The starting design is an 80-residue helical minibinder, modelled with three of its helices against a loop-rich face of a VWA-like domain-containing protein from Bacillaceae.

Target sequence: MSWQRELLKIMQKNKNKKVALAIDTSNSQTDQSLIEKLRTFIKEMNPDTTLIQADFKIRDISNVTEEKALTYYKHGKSSYTDVLEWANEEEIDTLLYVTDLTGYIYDELTLKPFIYWLVPDQFKPKAPFGKVLNIT

Starting design: GRETYRKLKEHPEFNALAKAYQRRVYEIIKNAPEPIIEEVFKAFDRVIESQVFGGEPPDLERAQRDLQAVVDFAKKLVAQ

Computed backbone of the complex, before any changes:
Amino acid sequence: MSWQRELLKIMQKNKNKKVALAIDTSNSQTDQSLIEKLRTFIKEMNPDTTLIQADFKIRDISNVTEEKALTYYKHGKSSYTDVLEWANEEEIDTLLYVTDLTGYIYDELTLKPFIYWLVPDQFKPKAPFGKVLNIT
Amino acid sequence: GRETYRKLKEHPEFNALAKAYQRRVYEIIKNAPEPIIEEVFKAFDRVIESQVFGGEPPDLERAQRDLQAVVDFAKKLVAQ
């Protein structure tokens, strides 16, 4: 429950900001009910949130309110660079990125957005930037 | 995934080499059909895993040759 309260605080703090939600679609074993709970929280707090599906590249850009199925890719590879550069170029204030954070991070990027890495298990990776929140 | 992540952090010079080649490979296959993307990622994984799970420290000279071979493989598949 504590991650849901922390996410609520994050969304309240960002209610008037440009928010994006990126979902790492490189791993088809992510709990879909957890992802749907997350979309619902974010949709209610900031319905303008951009929704991104990405594995090693951006696959789809839509809005969090759209009824859109997630497409996962079996190869299981992710790279965060495409989404991070997109968020920087689009002047996103806050990026929420659902991933186990085992993909490629190009840590020499100069980033304007604040990044919350939403990790859907007990694994506690260190990120070179942003803040990690385990959403188990 | 997670075990490879931990192993790569133990070998920062190899990790840097792998990142550079990963970037090249991703650019080559970005617009390729999914079966080609999958084959290239399998080849890339085999090289990474052979270096970090082989019981010895990564051999950077062999790693560079093998990673370049993955780049060449990717170029060949995309060109067909």

On binder helix 1, Arg2 forms a salt bridge with target Asp121 and joins Tyr5 and Arg6 against target Phe123, while Tyr5 also meets target Thr102. On helix 2, Lys19 and Gln22 lie against target Tyr104, Arg23 against target Tyr106, and Tyr26 and Ile29 against target Phe56. Binder Lys30 makes a backbone hydrogen bond to target Lys57. Helix 3 brings Ile37 and Phe41 to the same Phe56, and its Glu34 and Asp45 pair with target Arg59 and Lys77, respectively.

All structures here are predictions, and every verdict on binding is computed from them rather than measured. Each candidate is made by editing the running best, initially the starting design.

The predicted affinity conferred by K19Q+R23Y+I29V trails that of the running best. On helix 2, Gln19 stays against target Tyr104 and adds a hydrogen bond to the target's Ile105 backbone, while Tyr23 covers target Thr81 and Tyr106. However, the shorter Val29 only grazes target Phe56, and binder Phe41 and Asp45 both lose target Lys77. These losses may outweigh the new contacts, though no single edit can be blamed. The candidate is dropped.

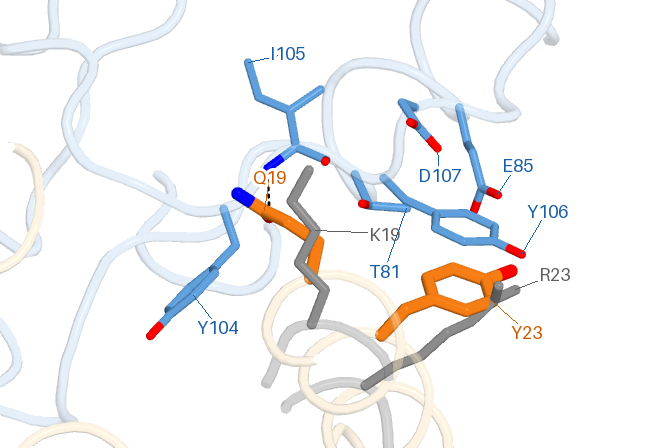
R23Y and K19Q near target Thr81, Tyr104, Ile105 and Tyr106, with old side chains in gray, new ones in orange and target residues in blue. These views use one predicted model apiece and draw its polar contacts as dashes; a bond that most other predictions lack is treated as absent in the text.

With G1N, the binder is predicted to hold the target about as firmly. Gly1, at the binder's N-terminus, only brushes target Thr102, and asparagine finds no lasting partner there. The position appears to contribute little, and the edit is not kept.

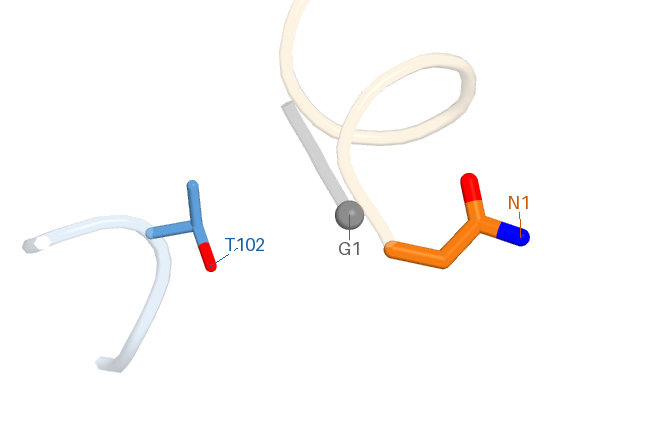
G1N beside target Thr102.

With K19L+E34K, computed binding comes out far weaker than for the running best. The candidate cannot be placed reliably on the target, so only the old contacts offer clues. Binder Lys19 lies against target Tyr104, and Glu34 pairs with target Arg59 while touching Tyr73. Lysine at 34 would replace that attraction with two facing positive charges, a plausible cause, although leucine at 19 may contribute. Both edits are discarded.

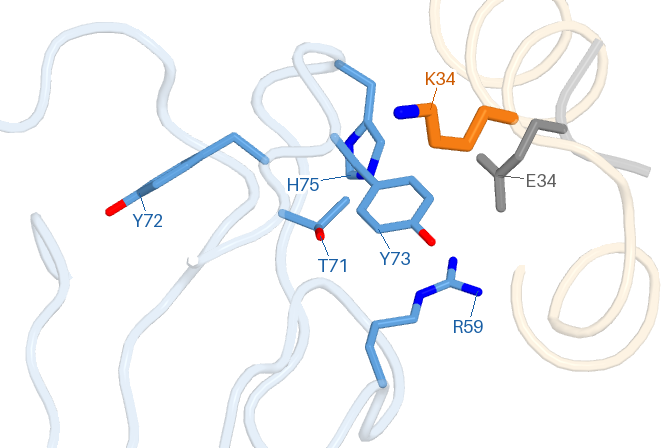
E34K near target Arg59, Tyr73 and His75.

R6Q+Y26W+E38T gives a large predicted regression from the running best. Again, no trustworthy complex emerges. In the starting design, Arg6 rests on target Phe123, Tyr26 on target Phe56 and Ser79, and Glu38 lightly on target His75. Tryptophan may be too bulky for position 26, but its effect cannot be separated from the other two. None is retained.

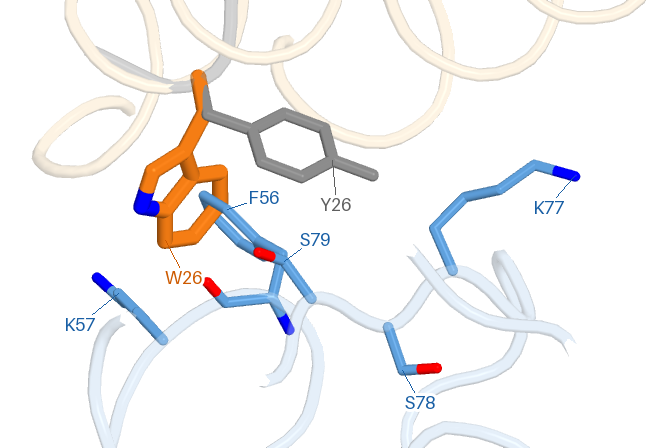
Y26W, with the variant laid onto the earlier design's pose, near target Phe56, Lys57 and Ser79.

The modelled affinity conferred by Q22M+E38Q+D45L falls far below that of the running best. The binder's placement is too uncertain to read new contacts. Methionine removes the polar amide that binder Gln22 sets beside target Tyr104, and on helix 3, Gln38 and Leu45 remove two negative charges, including the partner of target Lys77. Lost polar complementarity is a possible explanation, and the candidate is set aside.

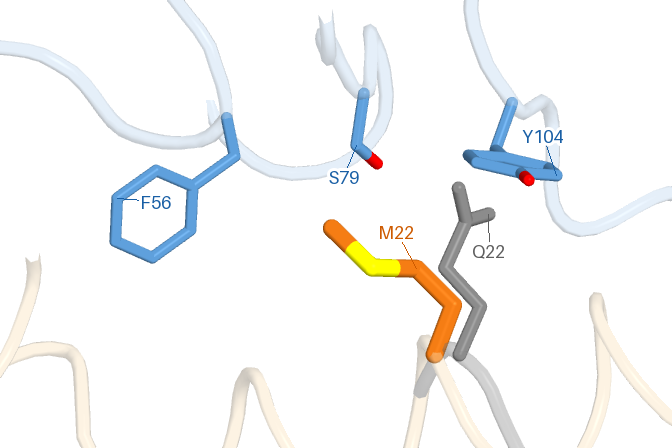
Q22M near target Phe56, Ser79 and Tyr104.

With Y5E+R6E+I29V, the binder is expected to hold the target far less firmly. No dependable binding arrangement is found. Binder Tyr5 and Arg6 both lean on target Phe123, and glutamates would be poor substitutes against an aromatic ring with the acidic target Asp121 nearby. Val29 also offers less surface to target Phe56. The starting design remains the running best.

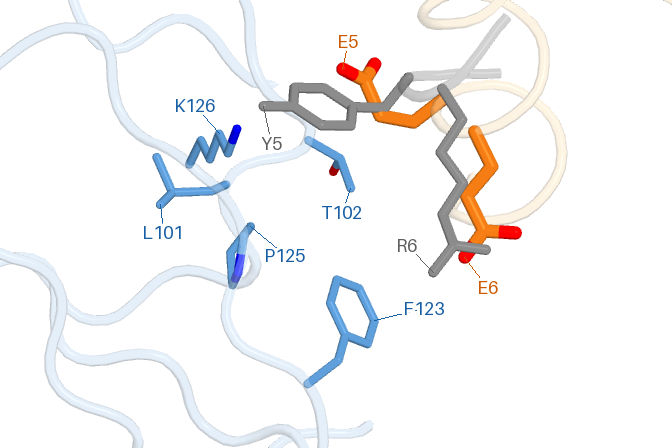
Y5E and R6E near target Thr102 and Phe123.

With K30V, predicted binding comes out weaker than for the running best. Valine touches target Phe56 and Lys57, but the backbone hydrogen bond that binder Lys30 makes to Lys57 disappears. A side chain can affect a backbone contact indirectly, and this short, beta-branched one may change how the end of helix 2 seats. The edit is dropped.

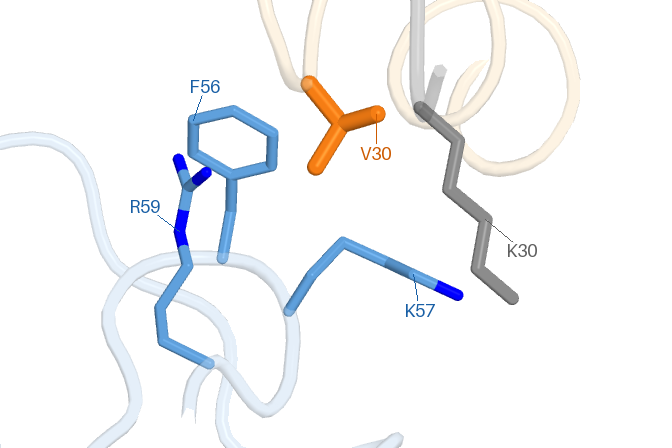
K30V near target Phe56, Lys57 and Arg59.

I29V+D45E is a computed step back from the running best. Binder Val29 again hardly reaches target Phe56, and the longer Glu45 touches target Lys77 without forming the salt bridge that aspartate makes. Keeping a charge does not guarantee keeping its geometry. New contacts from binder Tyr26 to target Asp82 and binder Phe44 to target Tyr104 apparently do not compensate, and neither edit is kept.

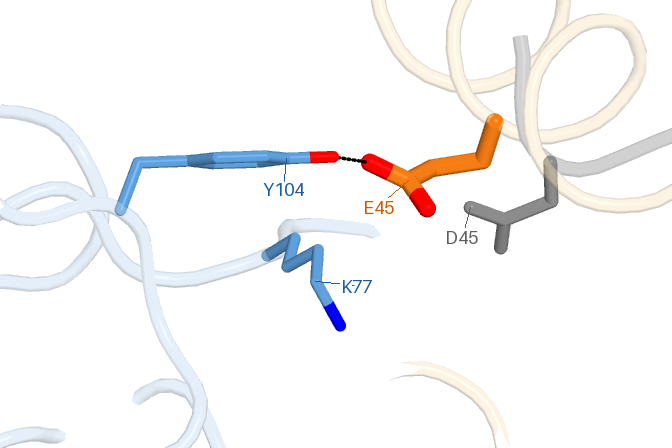
D45E near target Lys77 and Tyr104.

The predicted affinity conferred by N15Y exceeds that of the running best. Asn15, on binder helix 2, has no persistent partner, whereas tyrosine reaches target Tyr104. Binder Leu8 now meets that ring too, and binder Lys19 gains hydrogen bonds with target Ile105 and Tyr106. The added aromatic surface probably helps settle the binder against this loop. N15Y is carried forward as the running best.

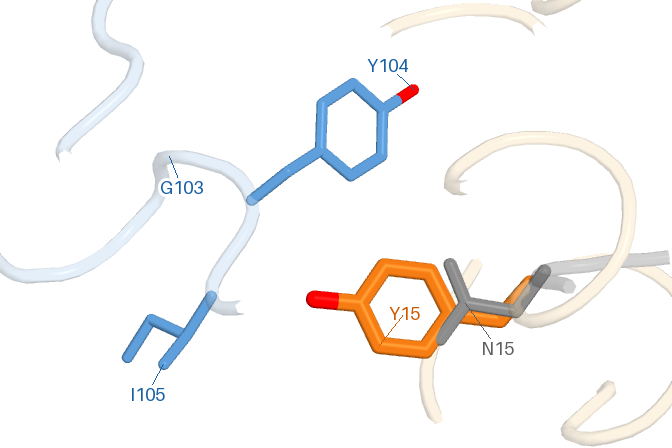
N15Y beside target Gly103, Tyr104 and Ile105.

With Y15F+E38D+F41L, the modelled binder holds the target less firmly. Phe15 preserves the contact with target Tyr104. On helix 3, however, the shorter Asp38 draws back from target His75, and Leu41 keeps target Phe56 and His75 but loses Lys77. Binder Asp45 also trades its salt bridge with that lysine for a hydrogen bond to the target's Gly76 backbone. Reduced reach from helix 3 is a plausible cause, and the candidate is discarded.

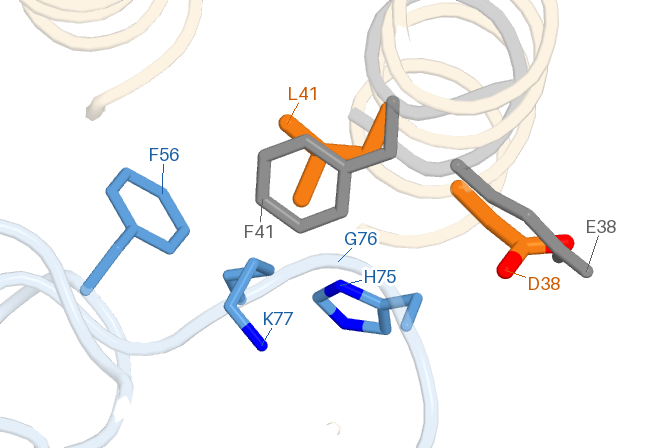
F41L and E38D near target Phe56, His75, Gly76 and Lys77.

With K30Y, computed binding is about equal to that of the running best. In the running best, binder Lys30 also forms a salt bridge with target Asp82. Tyrosine replaces this with ring contact and a hydrogen bond to the same residue, and preserves the backbone bond to target Lys57. The exchange looks even, and the running best is unchanged.

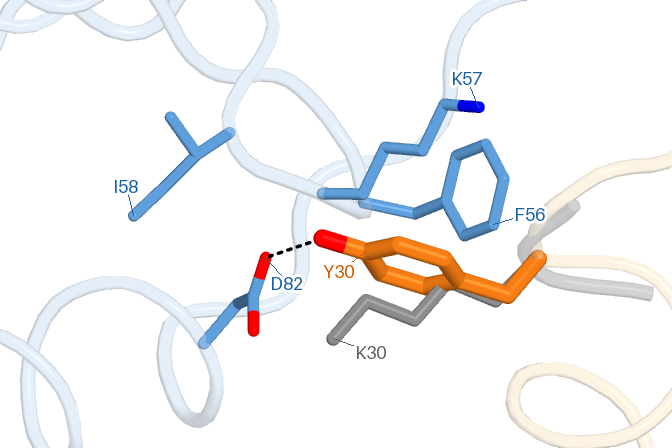
K30Y near target Lys57 and Asp82.

Y5E is a predicted regression from the running best. Tyr5 on binder helix 1 covers target Thr102 and Phe123, whereas glutamate just skims Thr102. Further away, binder Leu8 and Tyr15 lose target Tyr104, although binder Arg2 picks up target Asp100 and Thr102. This single edit suggests that the ring at position 5 helps position neighbouring parts of the interface as well as making its own contacts. Tyr5 stays.

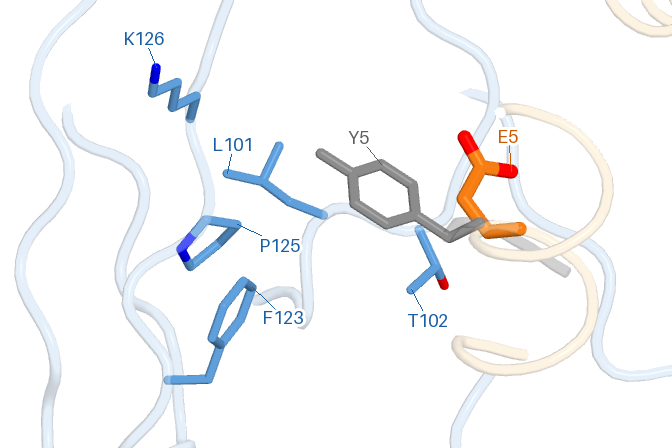
Y5E near target Thr102 and Phe123.

The expected affinity conferred by Y26S+F73L roughly matches that of the running best. Binder Ser26 still touches target Phe56 but gives up Ser79, and binder position 73, on helix 4, stays clear of the target with either side chain. A large ring at 26 therefore seems dispensable. The pair is not adopted.

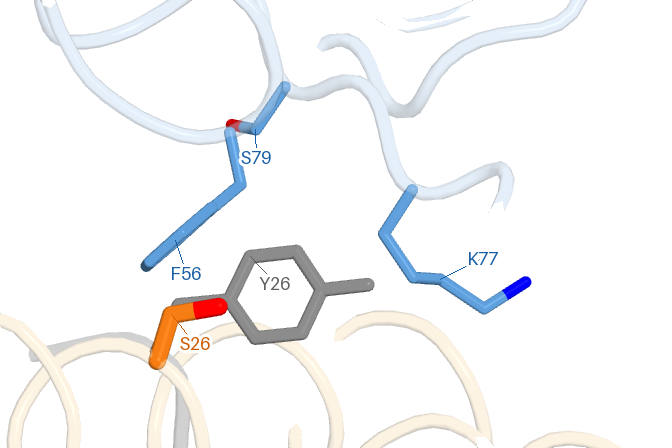
Y26S near target Phe56, Lys77 and Ser79.

With Y26F+K30L+F41Y, the binder is predicted to hold the target far less firmly. Binder Phe26 leaves target Ser79 and meets Lys57 and Asp82, with no hydroxyl to offer the acid. Leu30 keeps the backbone bond to Lys57 but loses the salt bridge to Asp82, and binder Tyr41 loses target Lys77. Placing a nonpolar ring by Asp82 while removing its charged partner could be costly, though these contacts do not fully explain so large a drop. All three edits are dropped.

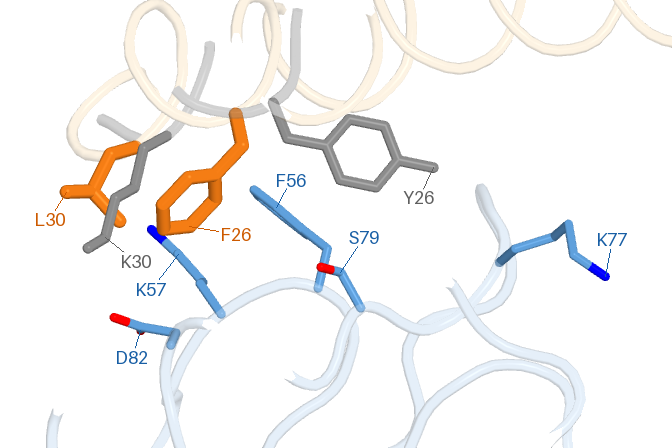
Y26F and K30L near target Phe56, Lys57, Ser79 and Asp82.

With Q22H+R23Q+K30Y, modelled binding comes out stronger than for the running best. Like the glutamine it replaces, binder His22 touches target Tyr104 and hydrogen bonds to Tyr106, but it also lies against Tyr106 and bonds to the target's Lys77 backbone. Gln23 stays on Tyr106 while giving up arginine's backbone bond to it and its salt bridges to target Glu85 and Glu108. Tyr30 engages target Asp82 as before. Since K30Y alone makes little difference, the gain plausibly involves the other edits, perhaps through histidine linking two target loops, but neither is isolated. All three join Tyr15 in the running best.

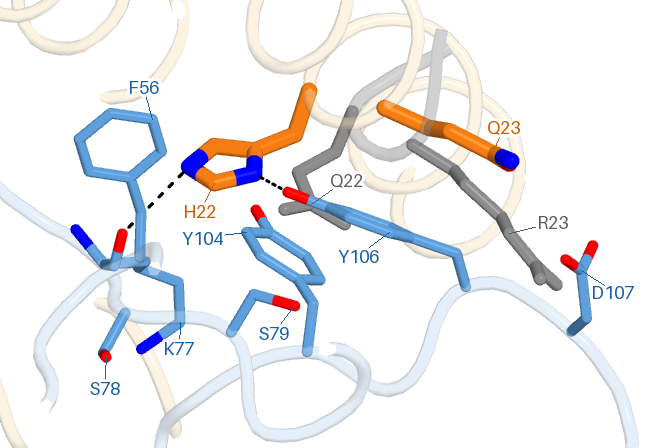
Q22H and R23Q near target Lys77, Tyr104 and Tyr106.

R2G+N31Q+E38H marks a steep computed decline from the running best. Glycine removes binder Arg2's salt bridge to target Asp121 and its contact with Phe123, and binder Tyr5 loses Phe123 as well. Gln31, in the loop after helix 2, grazes target Lys57 just as asparagine does, and His38 keeps the contact with target His75. A loosened helix 1 is the most apparent explanation, although the lost charge at 38 could also matter. The candidate is set aside.

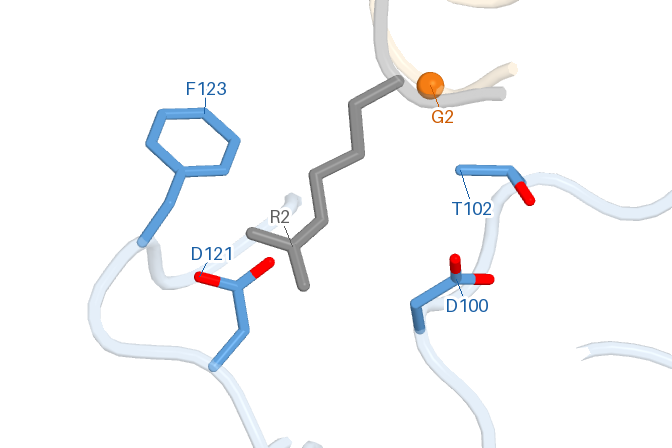
R2G near target Thr102, Asp121 and Phe123.

The predicted affinity conferred by Y26S+F44N surpasses that of the running best. Binder Ser26 gives up tyrosine's hydrogen bond to target Asp82, stays against Phe56 and forms a hydrogen bond to Tyr106. On helix 3, Asn44 sheds a marginal contact with target Tyr104. Binder His22 now also lies against target Lys77, and binder Lys19 bonds to the target's Ile105 backbone. Y26S brings no gain in its earlier pairing, so the benefit may come from F44N, or from serine fitting better alongside His22 and Tyr30. Both edits are carried forward.

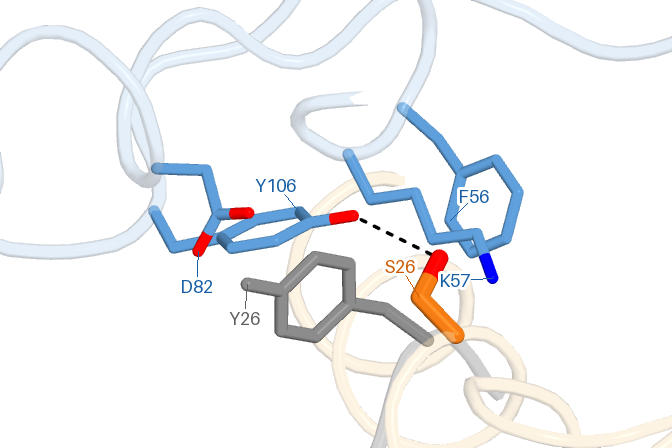
Y26S near target Phe56, Asp82 and Tyr106.

With E34Q+K42I+D45G, the binder is expected to hold the target far less firmly. All three edits are on helix 3, and the binder settles in a different position. Gln34 loses target Arg59 and Tyr73 and only brushes Lys77. Position 42 has no regular partner before or after, and Gly45 loses aspartate's light contacts with target His75 and Gly76. The missing salt bridge is a likely contributor, as may be glycine's tendency to weaken helices. The edits are discarded.

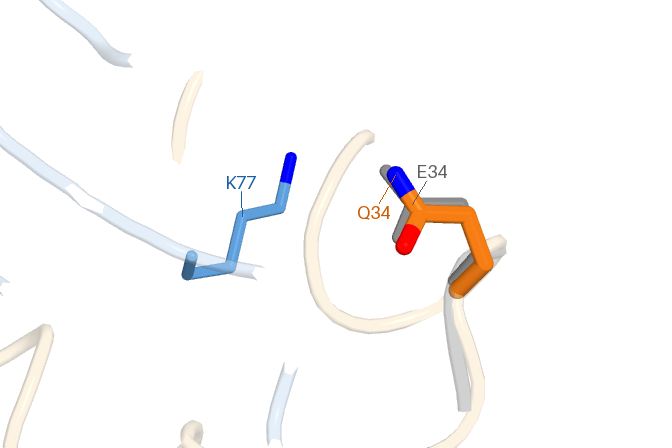
E34Q near target Lys77, with the old binder laid onto the new pose.

The best design overall carries N15Y+Q22H+R23Q+Y26S+K30Y+F44N. Its interface is modelled with confidence, and it is predicted to bind far better than the starting design.

Final design: GRETYRKLKEHPEFYALAKAYHQRVSEIIYNAPEPIIEEVFKANDRVIESQVFGGEPPDLERAQRDLQAVVDFAKKLVAQ

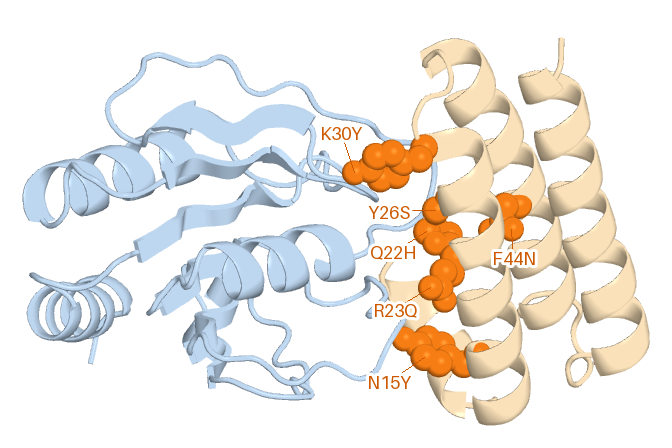
The whole final complex, with the target in pale blue, the binder in pale orange and side chains that differ from the start as orange spheres.

Against this target, the predictions favor a binder that covers the aromatic residues of the loops and meets the neighbouring polar groups with suitable partners. The clearest evidence, from single edits, supports tyrosine at binder position 5 against target Thr102 and Phe123, and tyrosine at 15 against target Tyr104. At binder position 30, lysine and tyrosine both serve, each able to keep the backbone bond to target Lys57 and engage Asp82, whereas valine fares worse.

Evidence from combined edits is less direct. It favors the compact polar set of binder His22, Gln23 and Ser26 around target Tyr106, with Lys19 alongside, and the full-sized hydrophobic Ile29 and Phe41 around target Phe56. Binder Ile37 shares that patch but is untested. The predictions also favor keeping binder Arg2 opposite target Asp121, Glu34 opposite target Arg59, and Glu38 against target His75. They argue against acidic residues in place of the binder's contacts with target Phe123, shorter side chains at 29 and 41, tryptophan or phenylalanine at 26, and neutralizing or reversing the charge at 2 or 34.